The target is a DNA-binding response regulator of the OmpR family, and the sequence used here may cover just one of its domains.

Target sequence: MRKTVLVVEDEFLIAMDLKLLLERHGWWVLGPAASVEEALALMDEELPAVAILDVTLRDGTVSLVAEALRAEDIPFVVASAYDKPEHVGGEILAGAPNVGKPTDQRLLLAALEQAIYRMNGTSLPLDP

The binder is a nanobody (VHH) of 119 residues.

Starting sequence: EVQLVESGGGLVQPGGSLRLSCAASGFTLEAFRMSWVRQAPGKGLEWVATIRGPSGTTDYVDSVKGRFTISRDNAKKSLYLQMNSLRAEDTAVYYCAKLRFAGGEIIYRGQGTLVTVSS

This is the structural model for those sequences.
Amino acid sequence: MRKTVLVVEDEFLIAMDLKLLLERHGWWVLGPAASVEEALALMDEELPAVAILDVTLRDGTVSLVAEALRAEDIPFVVASAYDKPEHVGGEILAGAPNVGKPTDQRLLLAALEQAIYRMNGTSLPLDP
Amino acid sequence: EVQLVESGGGLVQPGGSLRLSCAASGFTLEAFRMSWVRQAPGKGLEWVATIRGPSGTTDYVDSVKGRFTISRDNAKKSLYLQMNSLRAEDTAVYYCAKLRFAGGEIIYRGQGTLVTVSS
């Protein structure tokens, strides 16, 4: 099964840079999606293994996408300049790794691999 | 925490109309794909209609096209099924359902509401 990452980012050049970086490192990119509506429509067609969420999108904050991802038990990281992204994008974002904006490429790749490792390993410690 | 409560069923004559309601709580209704499904006596579960998350795009099983309309009111957190030109074959328990993304699997449904179409 291919490693698929949903990228939700409304800045075109940033989104394309992320797509190229991720593809170079063996990821299949779902999107990029520039809006909440676009992101949810993509999820109706294919579920990603992990997502990268920009906290603020043109049609609202990313909280609806985060709610959908959690409902499907799909991990996500946030890309935000804010120390506490949940204060901008809602409590649903609490606890998600923040890879920053501008995003450090090595930090991002490590966070995505960490997220996939936890999902592909043994059952979560609280749910054997 | 997720709750779906159907209402509005009853006994109606062929050709009549009913409006079913589903009160939704514990999730943001407009984010998720929602459906009405039904189960006729002695039969399996049949998909009836779906409304997609933010877009509001709808789809229907062929046997109800032109007669049934799915809709929602996000402010009232409610999903509806307007049923017109009812037929005996529409007799069933109707369920409101929250679906999984990228599939048709039901992850939550309510208790159902009985619609009986009989002269």
């Amino acid at each position: 099964m291919r490693k698929t990452v949903l990228v939700v980012e409304d800045e075109f050049l940033i989104a394309m840079d992320l797509k190229l970086l991720l593809e170079r490192h063996g990821w299949w990119v779902l999107g990029p999606a520039a809006s909440v509506e676009e992101a949810l429509a993509l999820m109706d067609e294919e579920l990603p293994a992990v997502a990268i969420l920009d906290v603020t999108l043109r049609d609202g904050t990313v909280s609806l996408v985060a709610e959908a991802l959690r409902a499907e038990d799909i991990p996500f990281v946030v890309a935000s300049a804010y120390d506490k992204p949940e204060h901008v994008g809602g409590e649903i974002l609490a606890g998600a790794p923040n890879v920053g904006k501008p995003t450090d490429q090595r930090l991002l790749l490590a966070a995505l691999e960490q997220a996939i490792y936890r999902m592909n390993g043994t059952s979560l410690p609280l749910d054997p | 925490e997720v709750q779906l409560v159907e209402s509005g069923g009853g006994l109606v004559q062929p050709g009549g109309s009913l409006r079913l309601s589903c009160a939704a709580s514990g999730f943001t209704l407009e984010a998720f794909r929602m459906s009405w499904v039904r189960q006729a006596p002695g039969k399996g579960l049949e998909w009836v209609a779906t409304i997609r998350g933010p877009s509001g795009t709808t789809d229907y099983v062929d046997s109800v096209k032109g007669r049934f309309t799915i809709s929602r009111d996000n402010a009232k957190k409610s999903l509806y099924l307007q049923m017109n030109s009812l037929r005996a074959e529409d007799t069933a328990v109707y369920y409101c359902a929250k679906l999984r993304f990228a599939g048709g699997e039901i992850i939550y449904r309510g208790q159902g509401t009985l619609v009986t179409v009989s002269s």

The site on the target spans two helical stretches, Val36 to Glu45 and Leu64 to Glu72, plus the loop residues Glu46 and Leu47. It mixes acidic side chains with nonpolar ones. Numbering runs sequentially along each chain and follows no antibody scheme. All structures and binding changes described here are computed predictions, not experimental observations.

Each design makes one substitution in the baseline, the best binder so far, which at first is the starting sequence.

## Design 1: Ala102Tyr

Q: In the binder's CDR3, Ala102 forms a backbone-to-backbone hydrogen bond with target Met43 and rests against target Glu46 and Leu47. How would you describe the impact of Ala102Tyr on binding?

A: Strongly negative, by prediction. The variant cannot be placed confidently on the target, so its contacts are unknown. With the two backbones so close, there is probably no room for an aromatic ring. Ala102 stays.

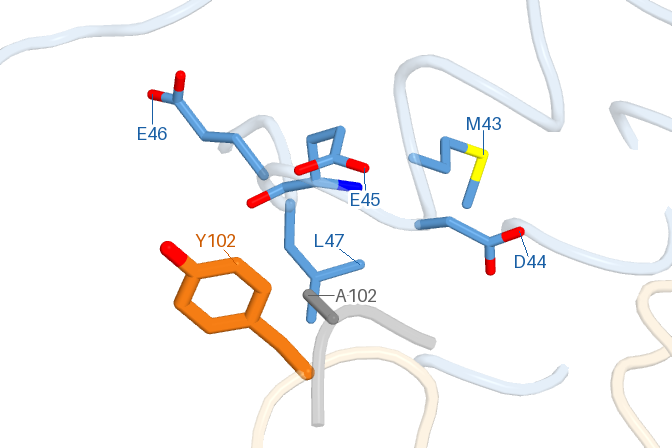
Ala102Tyr is laid onto the earlier design's pose, with the old side chain in gray, the new one in orange and target Met43 to Leu47 in blue. Dashes in these pictures mark polar contacts in a single prediction; the text goes by what most predictions agree on, which may be fewer bonds.

## Design 2: Pro54Asn

Q: Pro54, in the binder's CDR2, sits against target Glu37 and Leu40. How is binding affected by Pro54Asn?

A: Very negatively, the prediction says, and no reliable pose emerges. Proline restrains the backbone and offers a nonpolar ring suited to leucine, and a flexible, polar asparagine probably gives up both advantages. Pro54 is kept.

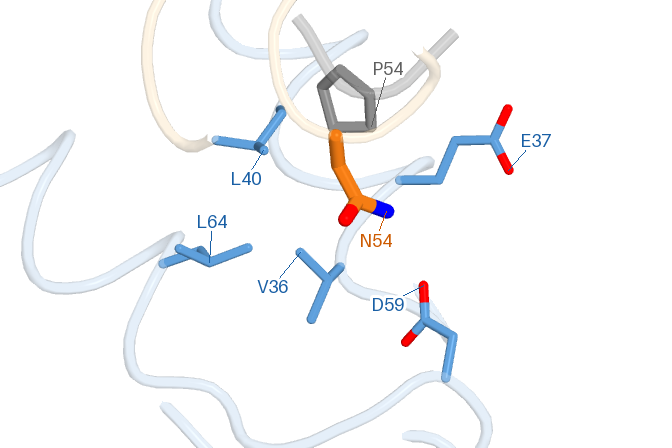
Pro54Asn is shown with target Val36, Glu37, Leu40, Asp59 and Leu64.

## Design 3: Ala102Lys

Q: Binder Ala102 lies against target Met43, Glu46 and Leu47, in an acidic stretch. Would the Ala102Lys variant be expected to bind less well than the baseline?

A: Yes, far weaker binding is predicted. The binder's placement becomes uncertain. Lysine's charge might seem to suit this stretch, but its result matches tyrosine's, suggesting that limited space outweighs charge here. Alanine remains.

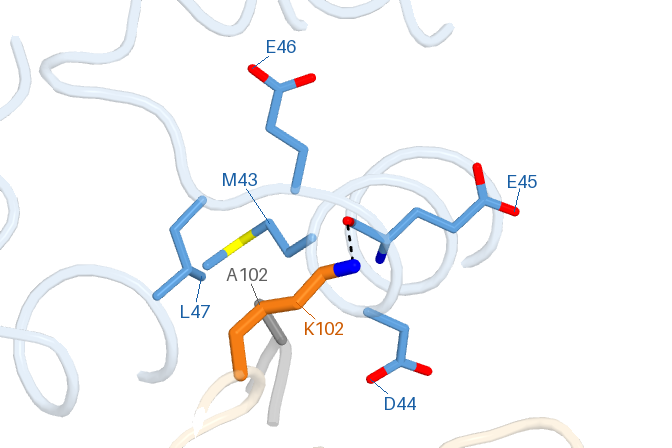
Ala102Lys appears beside target Met43, Asp44, Glu45, Glu46 and Leu47.

## Design 4: Phe32Ser

Q: Phe32, in the binder's CDR1, covers target Glu67, Ala68 and Ala71. Is the Phe32Ser variant predicted to bind more weakly than the baseline, or more strongly?

A: More weakly, according to the prediction, with no trustworthy pose to inspect. The target's two alanines likely leave a shallow nonpolar surface that a broad ring can cover and a small, polar serine cannot. Phe32 stays.

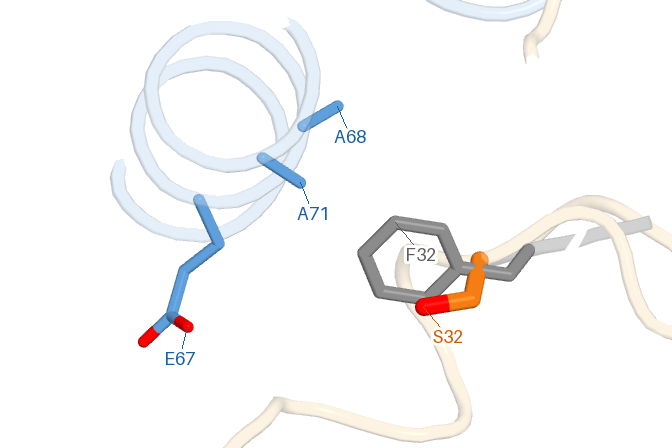
Phe32Ser is drawn with target Glu67, Ala68 and Ala71.

## Design 5: Ser55Phe

Q: Ser55, in the binder's CDR2, only grazes target Glu37. Is the Ser55Phe variant better, worse or the same as the baseline for predicted binding?

A: Better, as modelled. Phe55 lies against target Glu37 and makes a backbone hydrogen bond to it, while binder Glu30 gains contact with target Leu64. Glutamate has a short hydrocarbon stem beneath its charge, which may give the ring a surface to rest on. Ser55Phe joins the baseline.

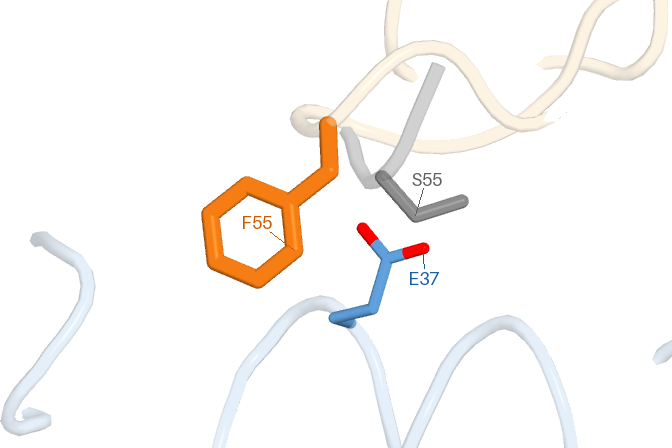
Ser55Phe is shown beside target Glu37, with the old binder laid onto the new pose.

## Design 6: Gly53Tyr

Q: Gly53, also in the binder's CDR2, likewise makes only faint contact with target Glu37. Is the Gly53Tyr variant worth pursuing for binding?

A: No, it is predicted to bind much worse. No dependable arrangement of the complex is found. Glycine may be needed for a tight space or for a backbone bend that other residues adopt poorly, so sparse contact need not mean spare room. Gly53 is retained.

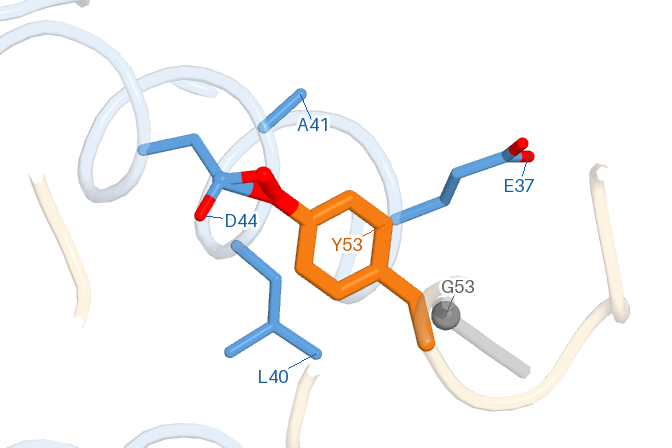
Gly53Tyr is drawn with target Glu37, Leu40, Ala41 and Asp44.

## Design 7: Arg52Met

Q: Arg52, in the binder's CDR2, forms a salt bridge with target Asp44. How would you describe the impact of Arg52Met on binding?

A: Negative, with a large predicted loss. The pose is left in doubt. Methionine is long but uncharged and cannot form a salt bridge, so the result suggests that this charge pair is an important anchor. Arg52 stays.

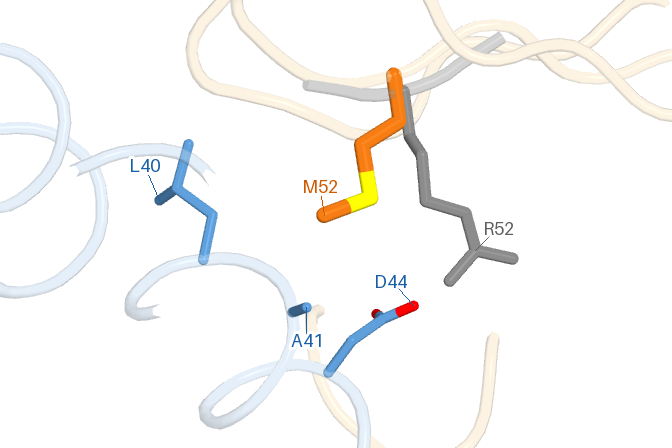
Arg52Met appears with target Leu40, Ala41 and Asp44.

## Design 8: Ala31Val

Q: Ala31, in the binder's CDR1, touches target Leu64. How is binding affected by Ala31Val?

A: Positively, in the prediction. Val31 keeps the contact with target Leu64 and also reaches target Ala68, although binder Thr28 no longer rests on that leucine. Valine's two extra carbons probably fill out the fit against this nonpolar face of the helix. The baseline now carries Ala31Val and Ser55Phe.

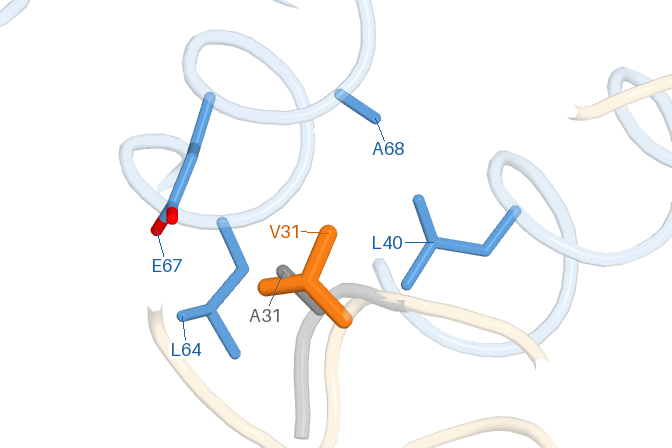
Ala31Val is shown among target Leu40, Leu64, Glu67 and Ala68.

## Design 9: Gly53Lys

Q: Binder Gly53 just brushes the target's acidic Glu37. Would the Gly53Lys variant be expected to bind less well than the baseline?

A: Yes, much weaker binding is expected. Lys53 meets target Leu40 instead of pairing with the glutamate. Binder Thr28 regains target Leu64, but binder Phe55 loses its backbone hydrogen bond to target Glu37. Target Asp44 also loses contacts it has in the baseline: packing with binder Arg33 and a backbone hydrogen bond with binder Ala102. A side chain here seems to disturb the fit well beyond its own position. Glycine remains.

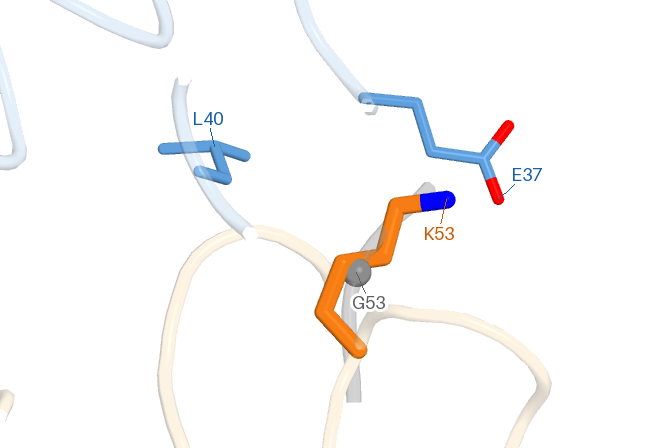
Gly53Lys is drawn with target Glu37 and Leu40.

## Design 10: Thr28Gly

Q: Thr28, in the binder's CDR1, hydrogen-bonds to target Glu67 through both backbone and side chain. Is the Thr28Gly variant expected to bind more weakly than the baseline, or more strongly?

A: More weakly, by prediction. Only the backbone bond survives. The missing hydroxyl, a good partner for a carboxylate, is the likely cause, and glycine may also loosen the loop. Thr28 is kept.

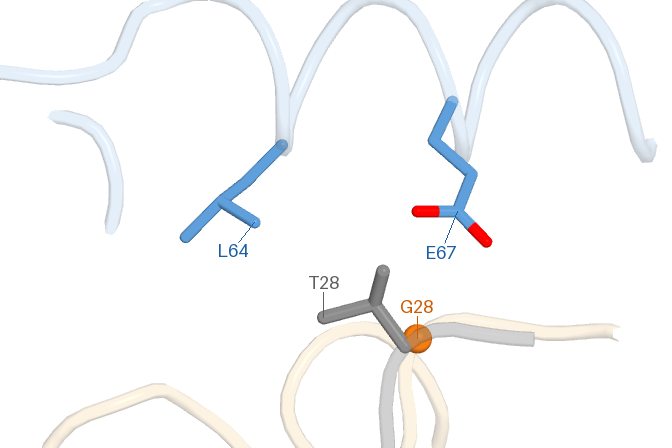
Thr28Gly appears beside target Leu64 and Glu67.

## Design 11: Phe101Tyr

Q: Phe101, in the binder's CDR3, nestles among target Leu40, Met43, Asp44, Ala68 and Glu72, with a backbone hydrogen bond to that glutamate. Is Phe101Tyr better, worse or the same as the baseline for predicted binding?

A: Far worse, as computed. Tyr101 keeps the same contacts, while binder Ala102 loses its backbone hydrogen bond with target Asp44. That alone hardly explains so large a drop. One possibility is that the added hydroxyl is crowded between the helices, cut off from water without a good partner. Phe101 stays.

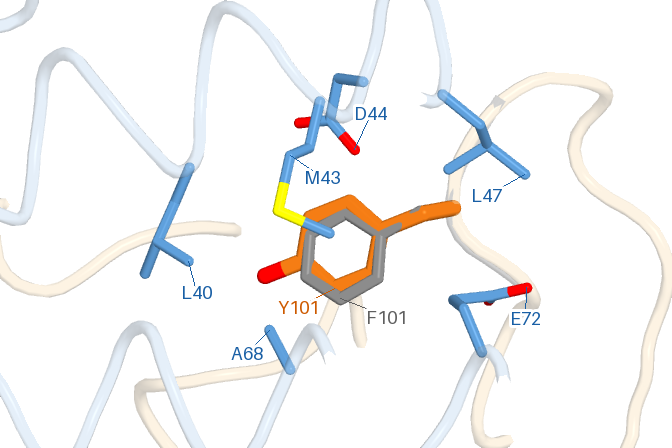
Phe101Tyr is shown with target Leu40, Met43, Asp44, Leu47, Ala68 and Glu72.

## Design 12: Phe32His

Q: In the present baseline, binder Phe32 leans on target Glu67 and Ala71. Is the Phe32His variant worth pursuing for binding?

A: No, its predicted binding is worse. His32 keeps only a glancing contact with target Ala71. Taken with the serine result, this suggests that the position needs a large nonpolar surface, which histidine's smaller, more polar ring does not supply. Phenylalanine is retained.

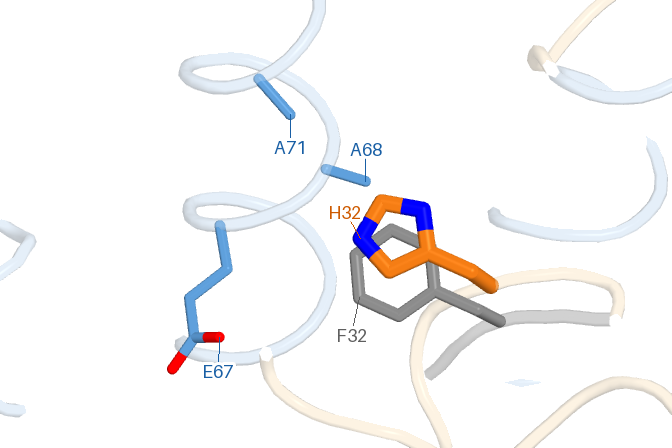
Phe32His is drawn beside target Glu67, Ala68 and Ala71.

## Design 13: Phe55Tyr

Q: Binder Phe55 rests on target Glu37 and makes a backbone hydrogen bond to it. How would you describe the impact of Phe55Tyr on binding?

A: Negligible, the prediction suggests. Tyr55 preserves both interactions, and its hydroxyl probably faces solvent. The same chemical change that is costly at binder position 101 is tolerated here. With no clear gain, the baseline keeps Phe55.

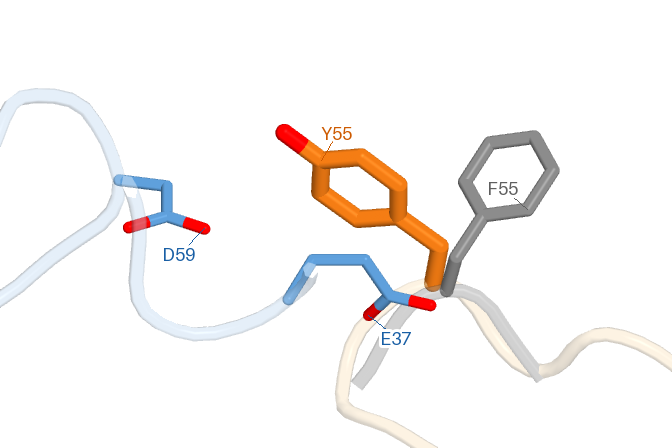
Phe55Tyr appears with target Glu37 and Asp59.

## Design 14: Gly53Asn

Q: Binder Gly53 scarcely reaches target Glu37. How is binding affected by Gly53Asn, which adds a modest, neutral side chain?

A: Negatively, and by a wide predicted margin. Asn53 presses on target Leu40, as lysine does. Binder Thr28 again regains target Leu64, while the backbone hydrogen bonds from binder Phe55 to target Glu37 and from binder Ala102 to target Asp44 disappear. Aromatic, charged and small polar replacements all fare badly, which points to a need for glycine's size or backbone freedom. Gly53 stays.

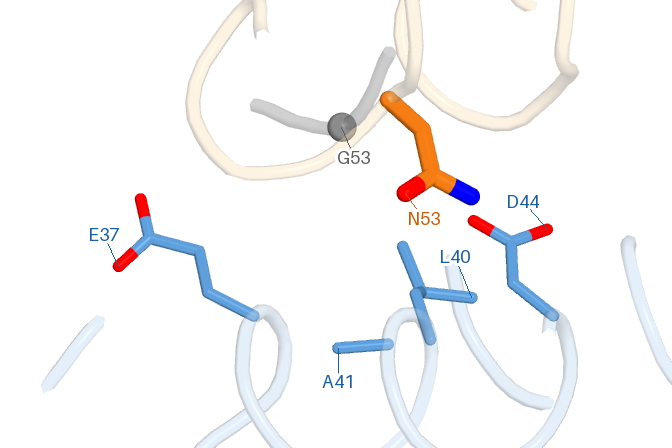
Gly53Asn is shown with target Glu37, Leu40, Ala41 and Asp44.

## Design 15: Ile107Asp

Q: Ile107, in the binder's CDR3, has no consistent contact with the target. Would the Ile107Asp variant be expected to bind less well than the baseline?

A: No, better binding is predicted. Asp107 makes no lasting contact with the target either, so the contacts do not explain the gain. An indirect effect on the shape of CDR3 is possible. Ile107Asp is carried forward.

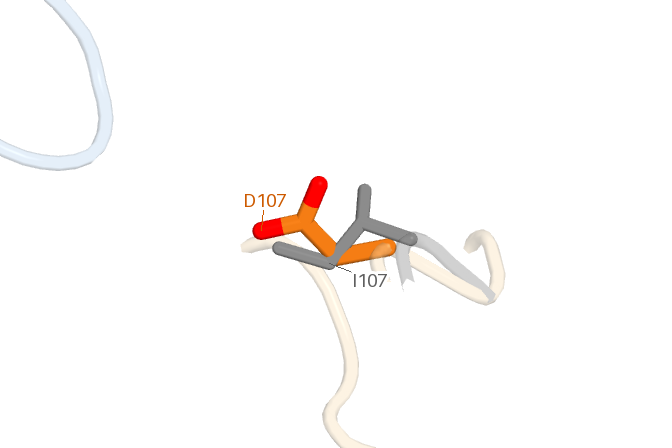
Ile107Asp is shown with no target residue near enough to be drawn.

## What this target wants from a binder

The best design of the series combines Ala31Val, Ser55Phe and Ile107Asp. It is predicted to bind far better than the starting nanobody, and its interface is modelled with confidence.

Final sequence: EVQLVESGGGLVQPGGSLRLSCAASGFTLEVFRMSWVRQAPGKGLEWVATIRGPFGTTDYVDSVKGRFTISRDNAKKSLYLQMNSLRAEDTAVYYCAKLRFAGGEIDYRGQGTLVTVSS

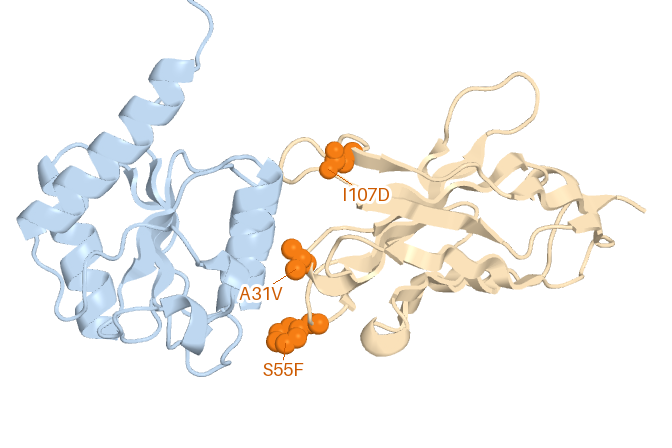
The whole final complex has the target in pale blue and the binder in pale orange, with the side chains that differ from the start as orange spheres.

The predictions favor nonpolar packing across both target helices. Binder Phe101 spans the two, Phe32 covers target Glu67, Ala68 and Ala71, and Val31 fits target Leu64 and Ala68. Near target Glu37, the binder does best with proline at 54 and an aromatic ring, phenylalanine or tyrosine, at 55.

They also favor polar partners for the target's acids, notably binder Arg52 for target Asp44 and the hydroxyl of binder Thr28 for target Glu67. Binder Arg33 and Arg100 form further salt bridges, with target Asp44 and Glu72 respectively, though neither is tested by substitution. Aspartate is preferred to isoleucine at binder position 107, for reasons that remain unclear.

On the binder, the predictions argue against replacing Gly53, putting bulky side chains at 102, adding a hydroxyl to Phe101, removing the charge at 52, or making position 32 smaller and more polar.